The target is NimA, a bacterial nitroimidazole reductase of the pyridoxamine 5'-phosphate oxidase superfamily. The site spans strands, helices and connecting loops, mixing hydrophobic patches with charged side chains. All structures and outcomes here are computed, and none has been measured.

Target sequence: MRKDVTDDPAIVAEVLRAAEFMSLAVQDAQGLYCVPVNFACRDGVLFFHSAKKGRKIEALRRAEAAGTSVAFSAATDLKVKTGDKACQWGYTFRCVLGSGTVRELSDPAEARAGLGVIMAKYAGSDDFPYDEGILTKTAVLALRVGQATARLKLA

The starting design, a 92-residue minibinder: GDDIRKALELVRQAQENDDEEAADEAEKLLLEIYKNADDDDDDDDDISFEEVPVNGKTKVMVVSGNNLFLFVMILKAIIEKAKKSIRKKKKQ

Predicted starting complex, target first:
Amino acid sequence: MRKDVTDDPAIVAEVLRAAEFMSLAVQDAQGLYCVPVNFACRDGVLFFHSAKKGRKIEALRRAEAAGTSVAFSAATDLKVKTGDKACQWGYTFRCVLGSGTVRELSDPAEARAGLGVIMAKYAGSDDFPYDEGILTKTAVLALRVGQATARLKLA
Amino acid sequence: GDDIRKALELVRQAQENDDEEAADEAEKLLLEIYKNADDDDDDDDDISFEEVPVNGKTKVMVVSGNNLFLFVMILKAIIEKAKKSIRKKKKQ
Repeated sequence: MRKDVTDDPAIVAEVLRAAEFMSLAVQDAQGLYCVPVNFACRDGVLFFHSAKKGRKIEALRRAEAAGTSVAFSAATDLKVKTGDKACQWGYTFRCVLGSGTVRELSDPAEARAGLGVIMAKYAGSDDFPYDEGILTKTAVLALRVGQATARLKLA
Repeated sequence: GDDIRKALELVRQAQENDDEEAADEAEKLLLEIYKNADDDDDDDDDISFEEVPVNGKTKVMVVSGNNLFLFVMILKAIIEKAKKSIRKKKKQ
């Protein structure tokens, strides 16, 4: 394994905590479908939401039914490194590449808990009244990470 | 599109300027967005990356088509916190 690559769960989790969105890659009948989503990570699970209709949710339900892996990538802290000479130019970043199995959260208590994880990341608190109708309007999904590596290029 | 950006600017004004009128206006606009939102993004190429102000920090949200339910819920939560903070400052 390269010196700047690790599978340490704590490092993977920290990069996933810091990254603001991820790209999901899912196979469907039309081919590969790759889309950015907001997500929040807790205990090796990536929670995200989707519309209840459309290509994205249909591909995810197919992957769940077939037990096939869904791939993801997330990057954060991207900065151009500059210098007086071209050879000094580059990028610093942190990123995770991974895959796992997806599940749509049909149990309302589970779905509300997943929304809470997302709300904590993007709203700063999961302590707020839910609109009880939200779960009829949006799907909540969990991707259980099966395999992930982090790359930290800090200089 | 334009209504989302108006709502975000009003949220920013509420937080930065302790502006309860901006917070109330943002809440009204978010309610209209929620009412008109759609649970279908099948053919939606209209993905945008929106900066959302959260407690003096900026988060990036991926906003897709007319499926805006969770996005509105997040902004609503942010507004509620801003209104509570503004009201506490007025009592002091």

Each mutant is compared with the working design, the best so far. Edited residues are the binder's, and the residues they touch are the target's.

## Position 69

What happens with Phe69 to Leu, at a helix position that rests against Ile134 and Lys137?

Prediction: The mutant ranks lower. Leucine keeps both partners, while the binder's Asn67 shifts from the target's Ala51 to His49. These contacts do not clearly explain the drop.

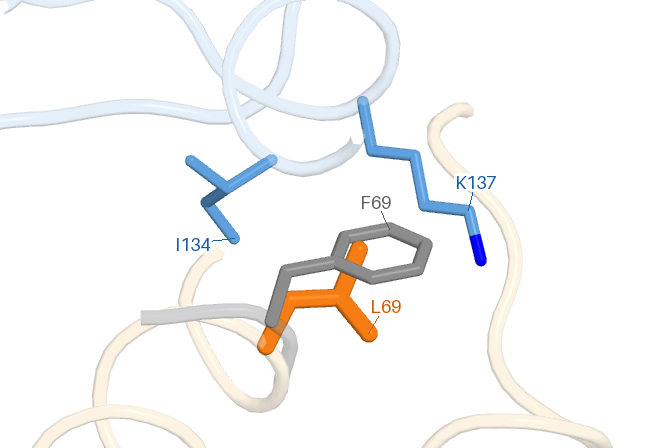
Phe69 to Leu beside Ile134 and Lys137, with the old side chain gray, the new one orange and target residues blue. The close-ups each come from a single predicted structure, whose polar contacts are dashed; the text counts only contacts that most of the models share.

## Position 62

Val62, on the binder's second strand, lies against Phe21, Pro36 and Asn38, and its backbone hydrogen-bonds to Asn38. What does Val62 to His do?

Prediction: The modelled interface deteriorates sharply, and the binder can no longer be placed reliably. A polar ring probably fits poorly where compact, hydrophobic valine sits.

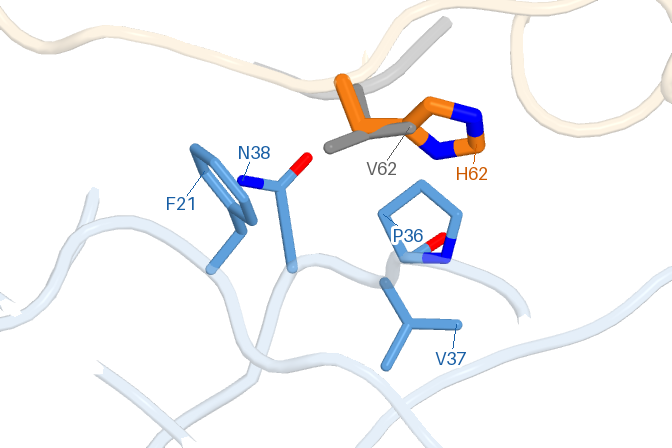
Val62 to His, with Phe21, Pro36 and Asn38.

## Positions 49, 62 and 74

How do Phe49 to Tyr, Val62 to Lys and Ile74 to Phe fare together? The strand residues Phe49 and Val62 share Phe21 and Pro36, while Ile74, in the third helix, meets Met119, Tyr122 and Ala123.

Prediction: This mutant ranks far lower, and its binding mode is uncertain. Each edit adds bulk or polarity to a hydrophobic contact. Lys62 is a suspect, given the histidine result, but is not tested alone.

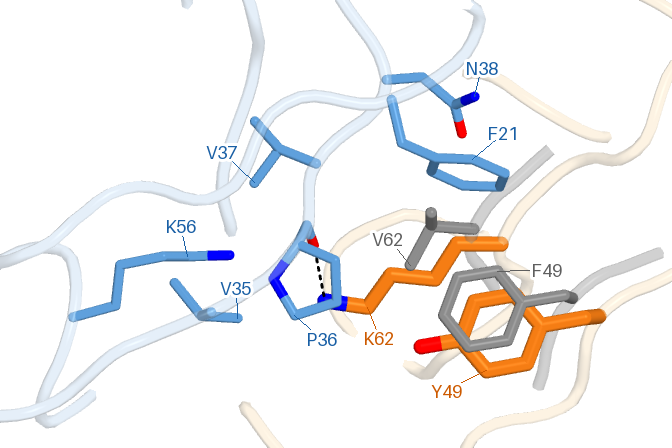
Val62 to Lys and Phe49 to Tyr, with Phe21, Pro36 and Asn38.

## Position 59

Lys59, on the second strand, only grazes Glu20, Lys121 and Tyr122. What comes of Lys59 to Tyr?

Prediction: It ranks lower. The ring settles against Lys121 and Tyr122, but the binder's Lys81 loses its hydrogen bond to the Gly124 backbone. Giving up a positive charge near Glu20 may outweigh the added packing.

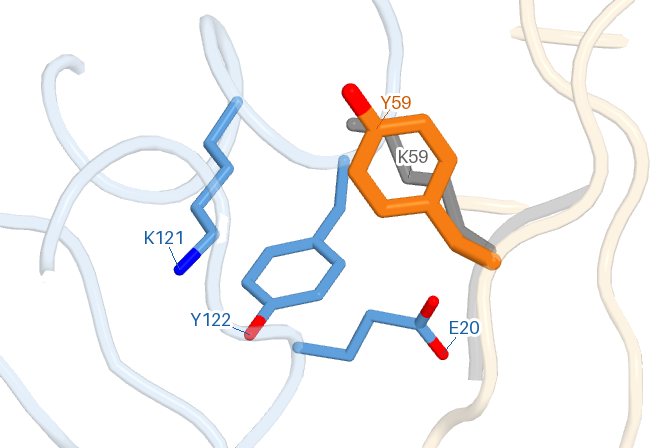
Lys59 to Tyr, with Glu20, Lys121 and Tyr122.

## Positions 34, 39 and 62

What about Tyr34 to Arg, Asp39 to Asn and Val62 to Gln? Tyr34, in the second helix, hydrogen-bonds to Asp131 and touches Lys137. The loop residue Asp39 bonds backbone to backbone with Lys52 and Lys53, and Val62 covers Phe21 and Pro36.

Prediction: The modelled interface deteriorates. Arg34 forms a salt bridge with Asp131, but Asn39 has no lasting partner and Gln62 keeps only the backbone bond to Asn38. Lost hydrophobic packing plausibly contributes.

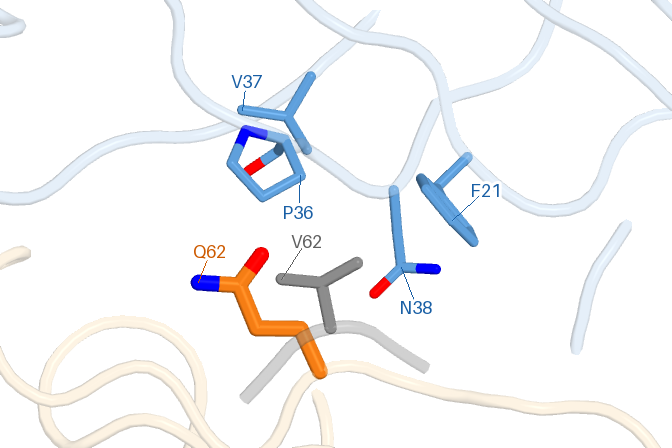
Val62 to Gln, with Phe21, Pro36 and Asn38.

## Positions 34, 67 and 70

Tyr34 meets Asp131 and Lys137, loop residue Asn67 touches Ala51, and helix residue Leu70 sits on His49 and Leu115. What follows from Tyr34 to Met, Asn67 to Ser and Leu70 to Tyr?

Prediction: The combination ranks lower. Tyr70 adds Ile118, Met119 and Ile134 as partners and hydrogen-bonds to the backbone of Leu115 and Met119. However, Met34 disengages and Ser67 merely brushes His49. Those losses may dominate, or the larger ring may crowd its site.

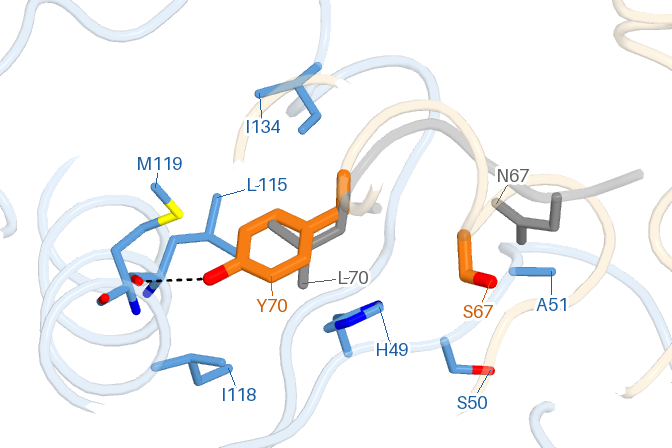
Leu70 to Tyr and Asn67 to Ser, with His49, Ala51, Leu115 and Met119.

## Position 34

Tyr34 to Phe removes the hydroxyl from a residue that bonds to Asp131 and leans on Lys137. What is the effect?

Prediction: The mutant ranks lower. The ring stays on Lys137, but the Asp131 bond disappears, as does the bond from the binder's Lys81 to Gly124. A ring that can also hydrogen-bond seems to suit this charged patch.

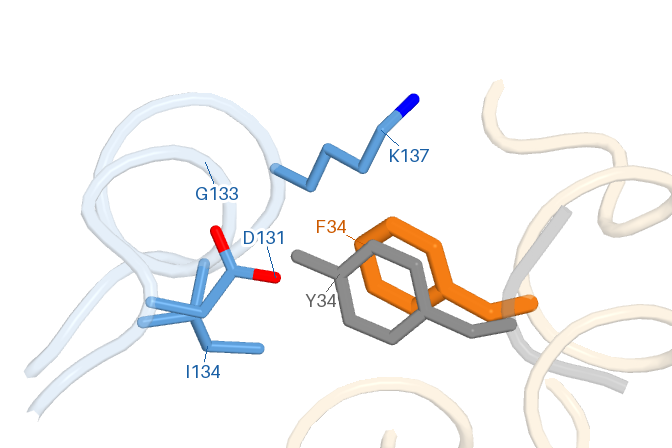
Tyr34 to Phe, with Asp131, Ile134 and Lys137.

## Positions 39, 59 and 80

How does the design respond to Asp39 to Pro, Lys59 to Arg and Glu80 to Tyr? Asp39 has backbone bonds to Lys52 and Lys53, Lys59 skims Glu20, Lys121 and Tyr122, and Glu80, in the third helix, has no stable partner.

Prediction: The modelled interface improves, and all three edits enter the working design. Pro39 touches Lys137, and Tyr80 lies against Phe128 and Pro129. Arg59 forms a salt bridge with Glu20 and hydrogen-bonds to the Lys121 backbone, as its broad charged group allows. Binder residues Asp44 and Asn66 also gain bonds to Tyr33 and Ala51, respectively. This mutant alone cannot apportion the credit.

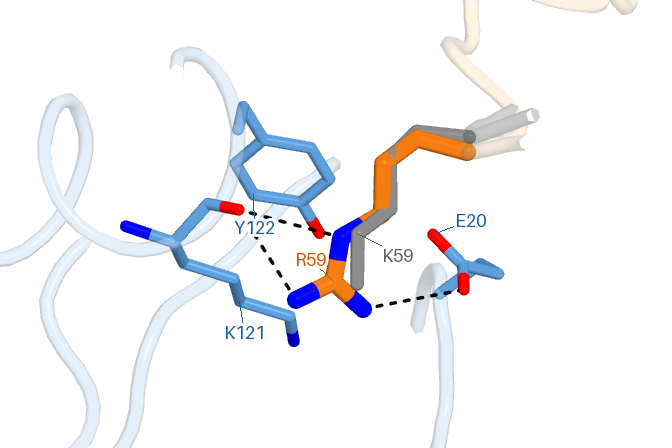
Lys59 to Arg, with Glu20, Lys121 and Tyr122.

## Positions 49, 61 and 80

Phe49 touches Phe21 and Pro36, strand residue Met61 touches Asn38 and Tyr122, and Tyr80 covers Phe128 and Pro129. Where do Phe49 to Glu, Met61 to Ile and Tyr80 to Lys leave the design?

Prediction: It ranks lower. Glu49 falls out of contact, Ile61 keeps only Tyr122, and Lys80 pairs with Asp127 instead. The binder's Asn66 loses its bonds to Ala51 and Lys56. The new salt bridge probably cannot replace the aromatic packing.

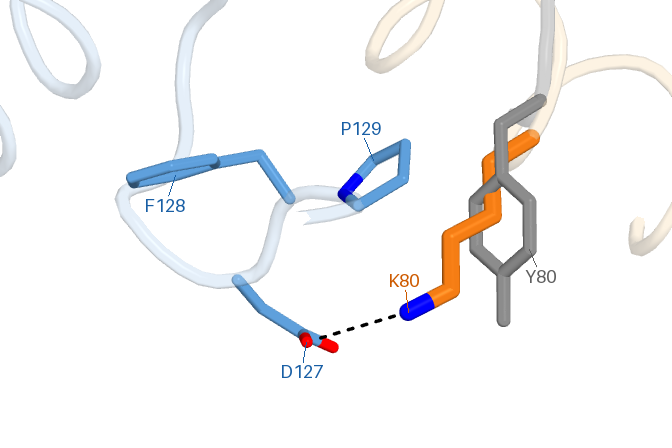
Tyr80 to Lys, with Asp127, Phe128 and Pro129.

## Positions 42, 62 and 77

What results from Asp42 to Trp, Val62 to Ile and Ala77 to Phe? Loop residue Asp42 lies by Lys53 and Gly54, Val62 by Phe21, Pro36 and Asn38, and helix residue Ala77 by Phe128.

Prediction: The modelled interface deteriorates greatly. Trp42 finds no steady partner, though Ile62 adds Val37 and Phe77 adds Met119, Ala123 and Asp127. The binder's Val60 loses Phe21 and its backbone bond to Glu20, and its Met61 loses Asn38. Extra bulk may displace that strand, but no single edit can be blamed.

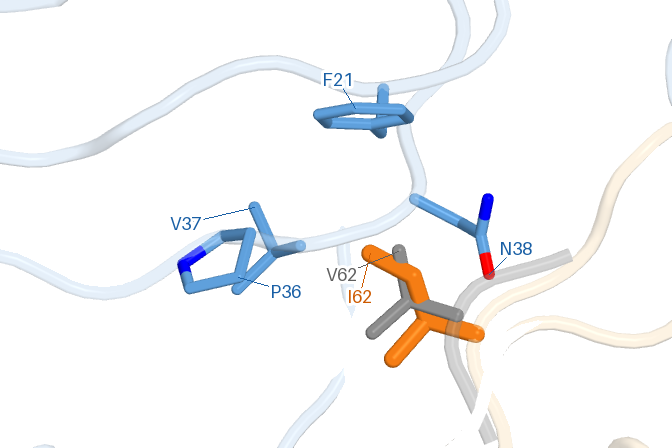
Val62 to Ile, with Phe21, Pro36, Val37 and Asn38.

## Position 69 again

Phe69 still rests on Ile134 and Lys137. How does Phe69 to Leu fare in the current working design?

Prediction: This time it ranks higher and is carried forward. Leucine also reaches Thr138, and the binder's Tyr34 gains a hydrogen bond to Lys137. The edit's value apparently depends on its surroundings, perhaps including Pro39, which now touches Lys137 too.

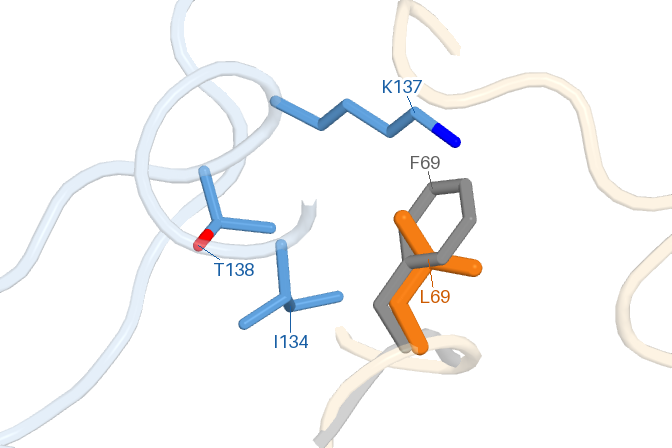
Phe69 to Leu, with Ile134, Lys137 and Thr138.

## Positions 40, 58 and 74

Loop residue Asp40 forms a salt bridge with Lys53, strand residue Thr58 hardly reaches Glu20, and Ile74 meets Met119 and Tyr122. What do Asp40 to Glu, Thr58 to Pro and Ile74 to Val change?

Prediction: The ranking is about level, and the working design stays. Glu40 keeps the bridge, Pro58 remains peripheral, and Val74 holds both partners and adds Ala123. The binder's Asp44 loses its bridge to Lys56. Largely preserved chemistry probably explains the tie.

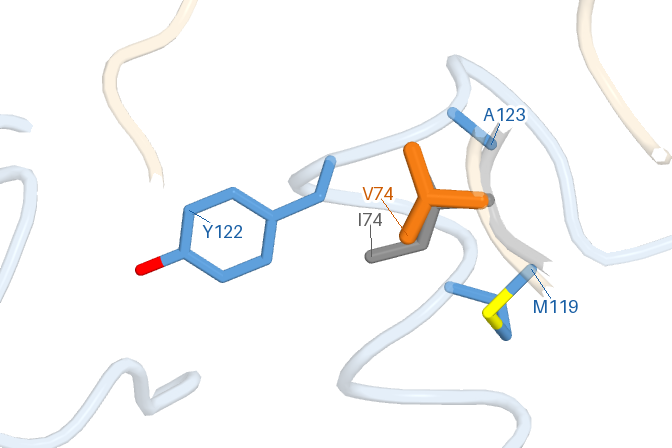
Ile74 to Val, with Met119, Tyr122 and Ala123.

## Positions 40, 44 and 59

What happens with Asp40 to Glu, Asp44 to Met and Arg59 to Tyr? Asp40 pairs with Lys53. Asp44, in the same loop, meets Tyr33, Val35 and Lys56. Arg59 bonds to Glu20 and the Lys121 backbone and touches Tyr122, though it sits near the like-charged Arg17.

Prediction: The mutant ranks lower. Glu40 disengages, Met44 keeps only Val35, and Tyr59 just skims Glu20 and Lys121. The binder's Val60 also loses its backbone bond to Asn38. The vanished salt bridges are a likely shared cause.

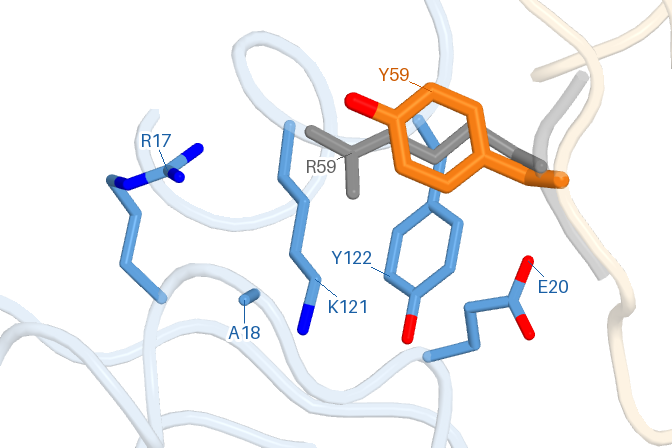
Arg59 to Tyr, with Arg17, Glu20, Lys121 and Tyr122.

## Position 80

Tyr80 lies on Phe128 and Pro129. What does Tyr80 to Glu, restoring the starting residue, do?

Prediction: The modelled interface deteriorates. Glutamate makes no lasting contact. This single edit shows that Tyr80 contributes, probably because its flat ring suits the aromatic and proline rings of this loop.

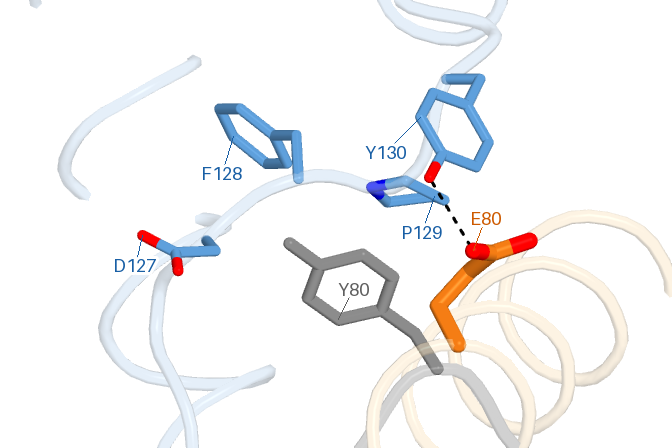
Tyr80 to Glu, with Asp127, Phe128 and Pro129.

## Position 81

Lys81, in the third helix, now hydrogen-bonds to the Ala123 backbone. What comes of Lys81 to His?

Prediction: The mutant ranks higher and becomes the working design. Histidine nestles against Ser125 and Asp127, while the binder's Tyr34 trades its Asp131 bond for contact with Ile134, which the binder's Leu69 leaves. A compact polar ring may suit this loop better than a long, flexible chain.

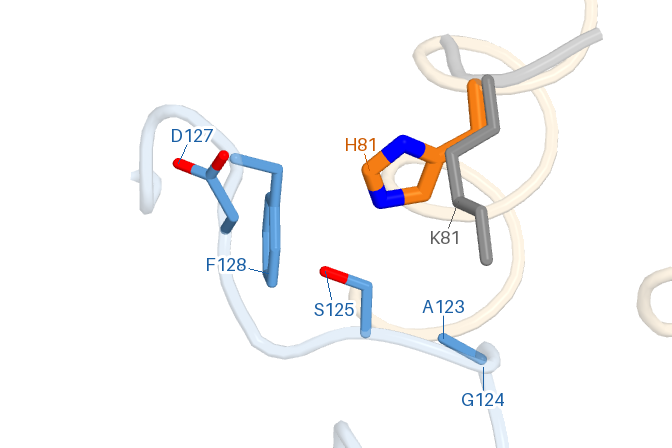
Lys81 to His, with Ala123, Ser125 and Asp127.

## Position 54

Val54, on the first strand, touches Ala123. How does the one-carbon addition of Val54 to Ile fare?

Prediction: It ranks lower. Isoleucine keeps Ala123 and adds Tyr122, so the contacts offer no clear explanation.

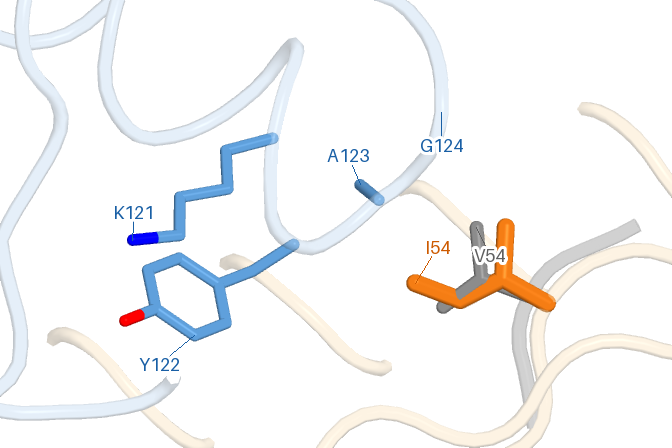
Val54 to Ile, with Tyr122 and Ala123.

## What the predictions favor

The best design carries Asp39 to Pro, Lys59 to Arg, Phe69 to Leu, Glu80 to Tyr and Lys81 to His. It ranks far higher than the start, with a confidently modelled interface.

Final sequence: GDDIRKALELVRQAQENDDEEAADEAEKLLLEIYKNADPDDDDDDDISFEEVPVNGKTRVMVVSGNNLLLFVMILKAIIYHAKKSIRKKKKQ

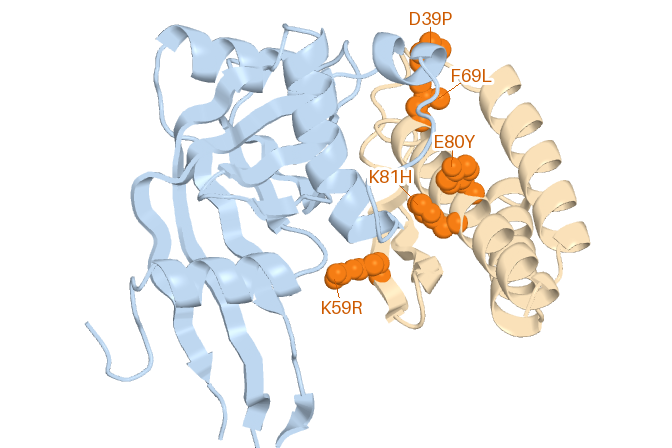
The final complex, with the target pale blue, the binder pale orange and changed side chains as orange spheres.

The predictions favor a binder strand whose Val60 and Val62 make backbone bonds to the target's Glu20 and Asn38. Compact Val62 covers Phe21 and Pro36, with the binder's Phe49 alongside. Arginine at 59 complements the target's Glu20, and acidic residues at 40 and 44 face its Lys53 and Lys56, though this support comes mostly from combined edits.

The binder's third helix presents hydrophobic residues at 70, 73, 74, 77 and 78 to the surface around the target's Met119, Tyr122 and Phe128. It does best with tyrosine at 80 and histidine at 81 against the loop from Ser125 to Pro129. Near the target's Lys137, the models prefer a binder tyrosine at 34, and leucine at 69 only in the later context.

They disfavor large or polar residues at binder position 62, glutamate at 80, tyrosine at 59 and isoleucine at 54. Extra contacts alone do not ensure stronger predicted binding.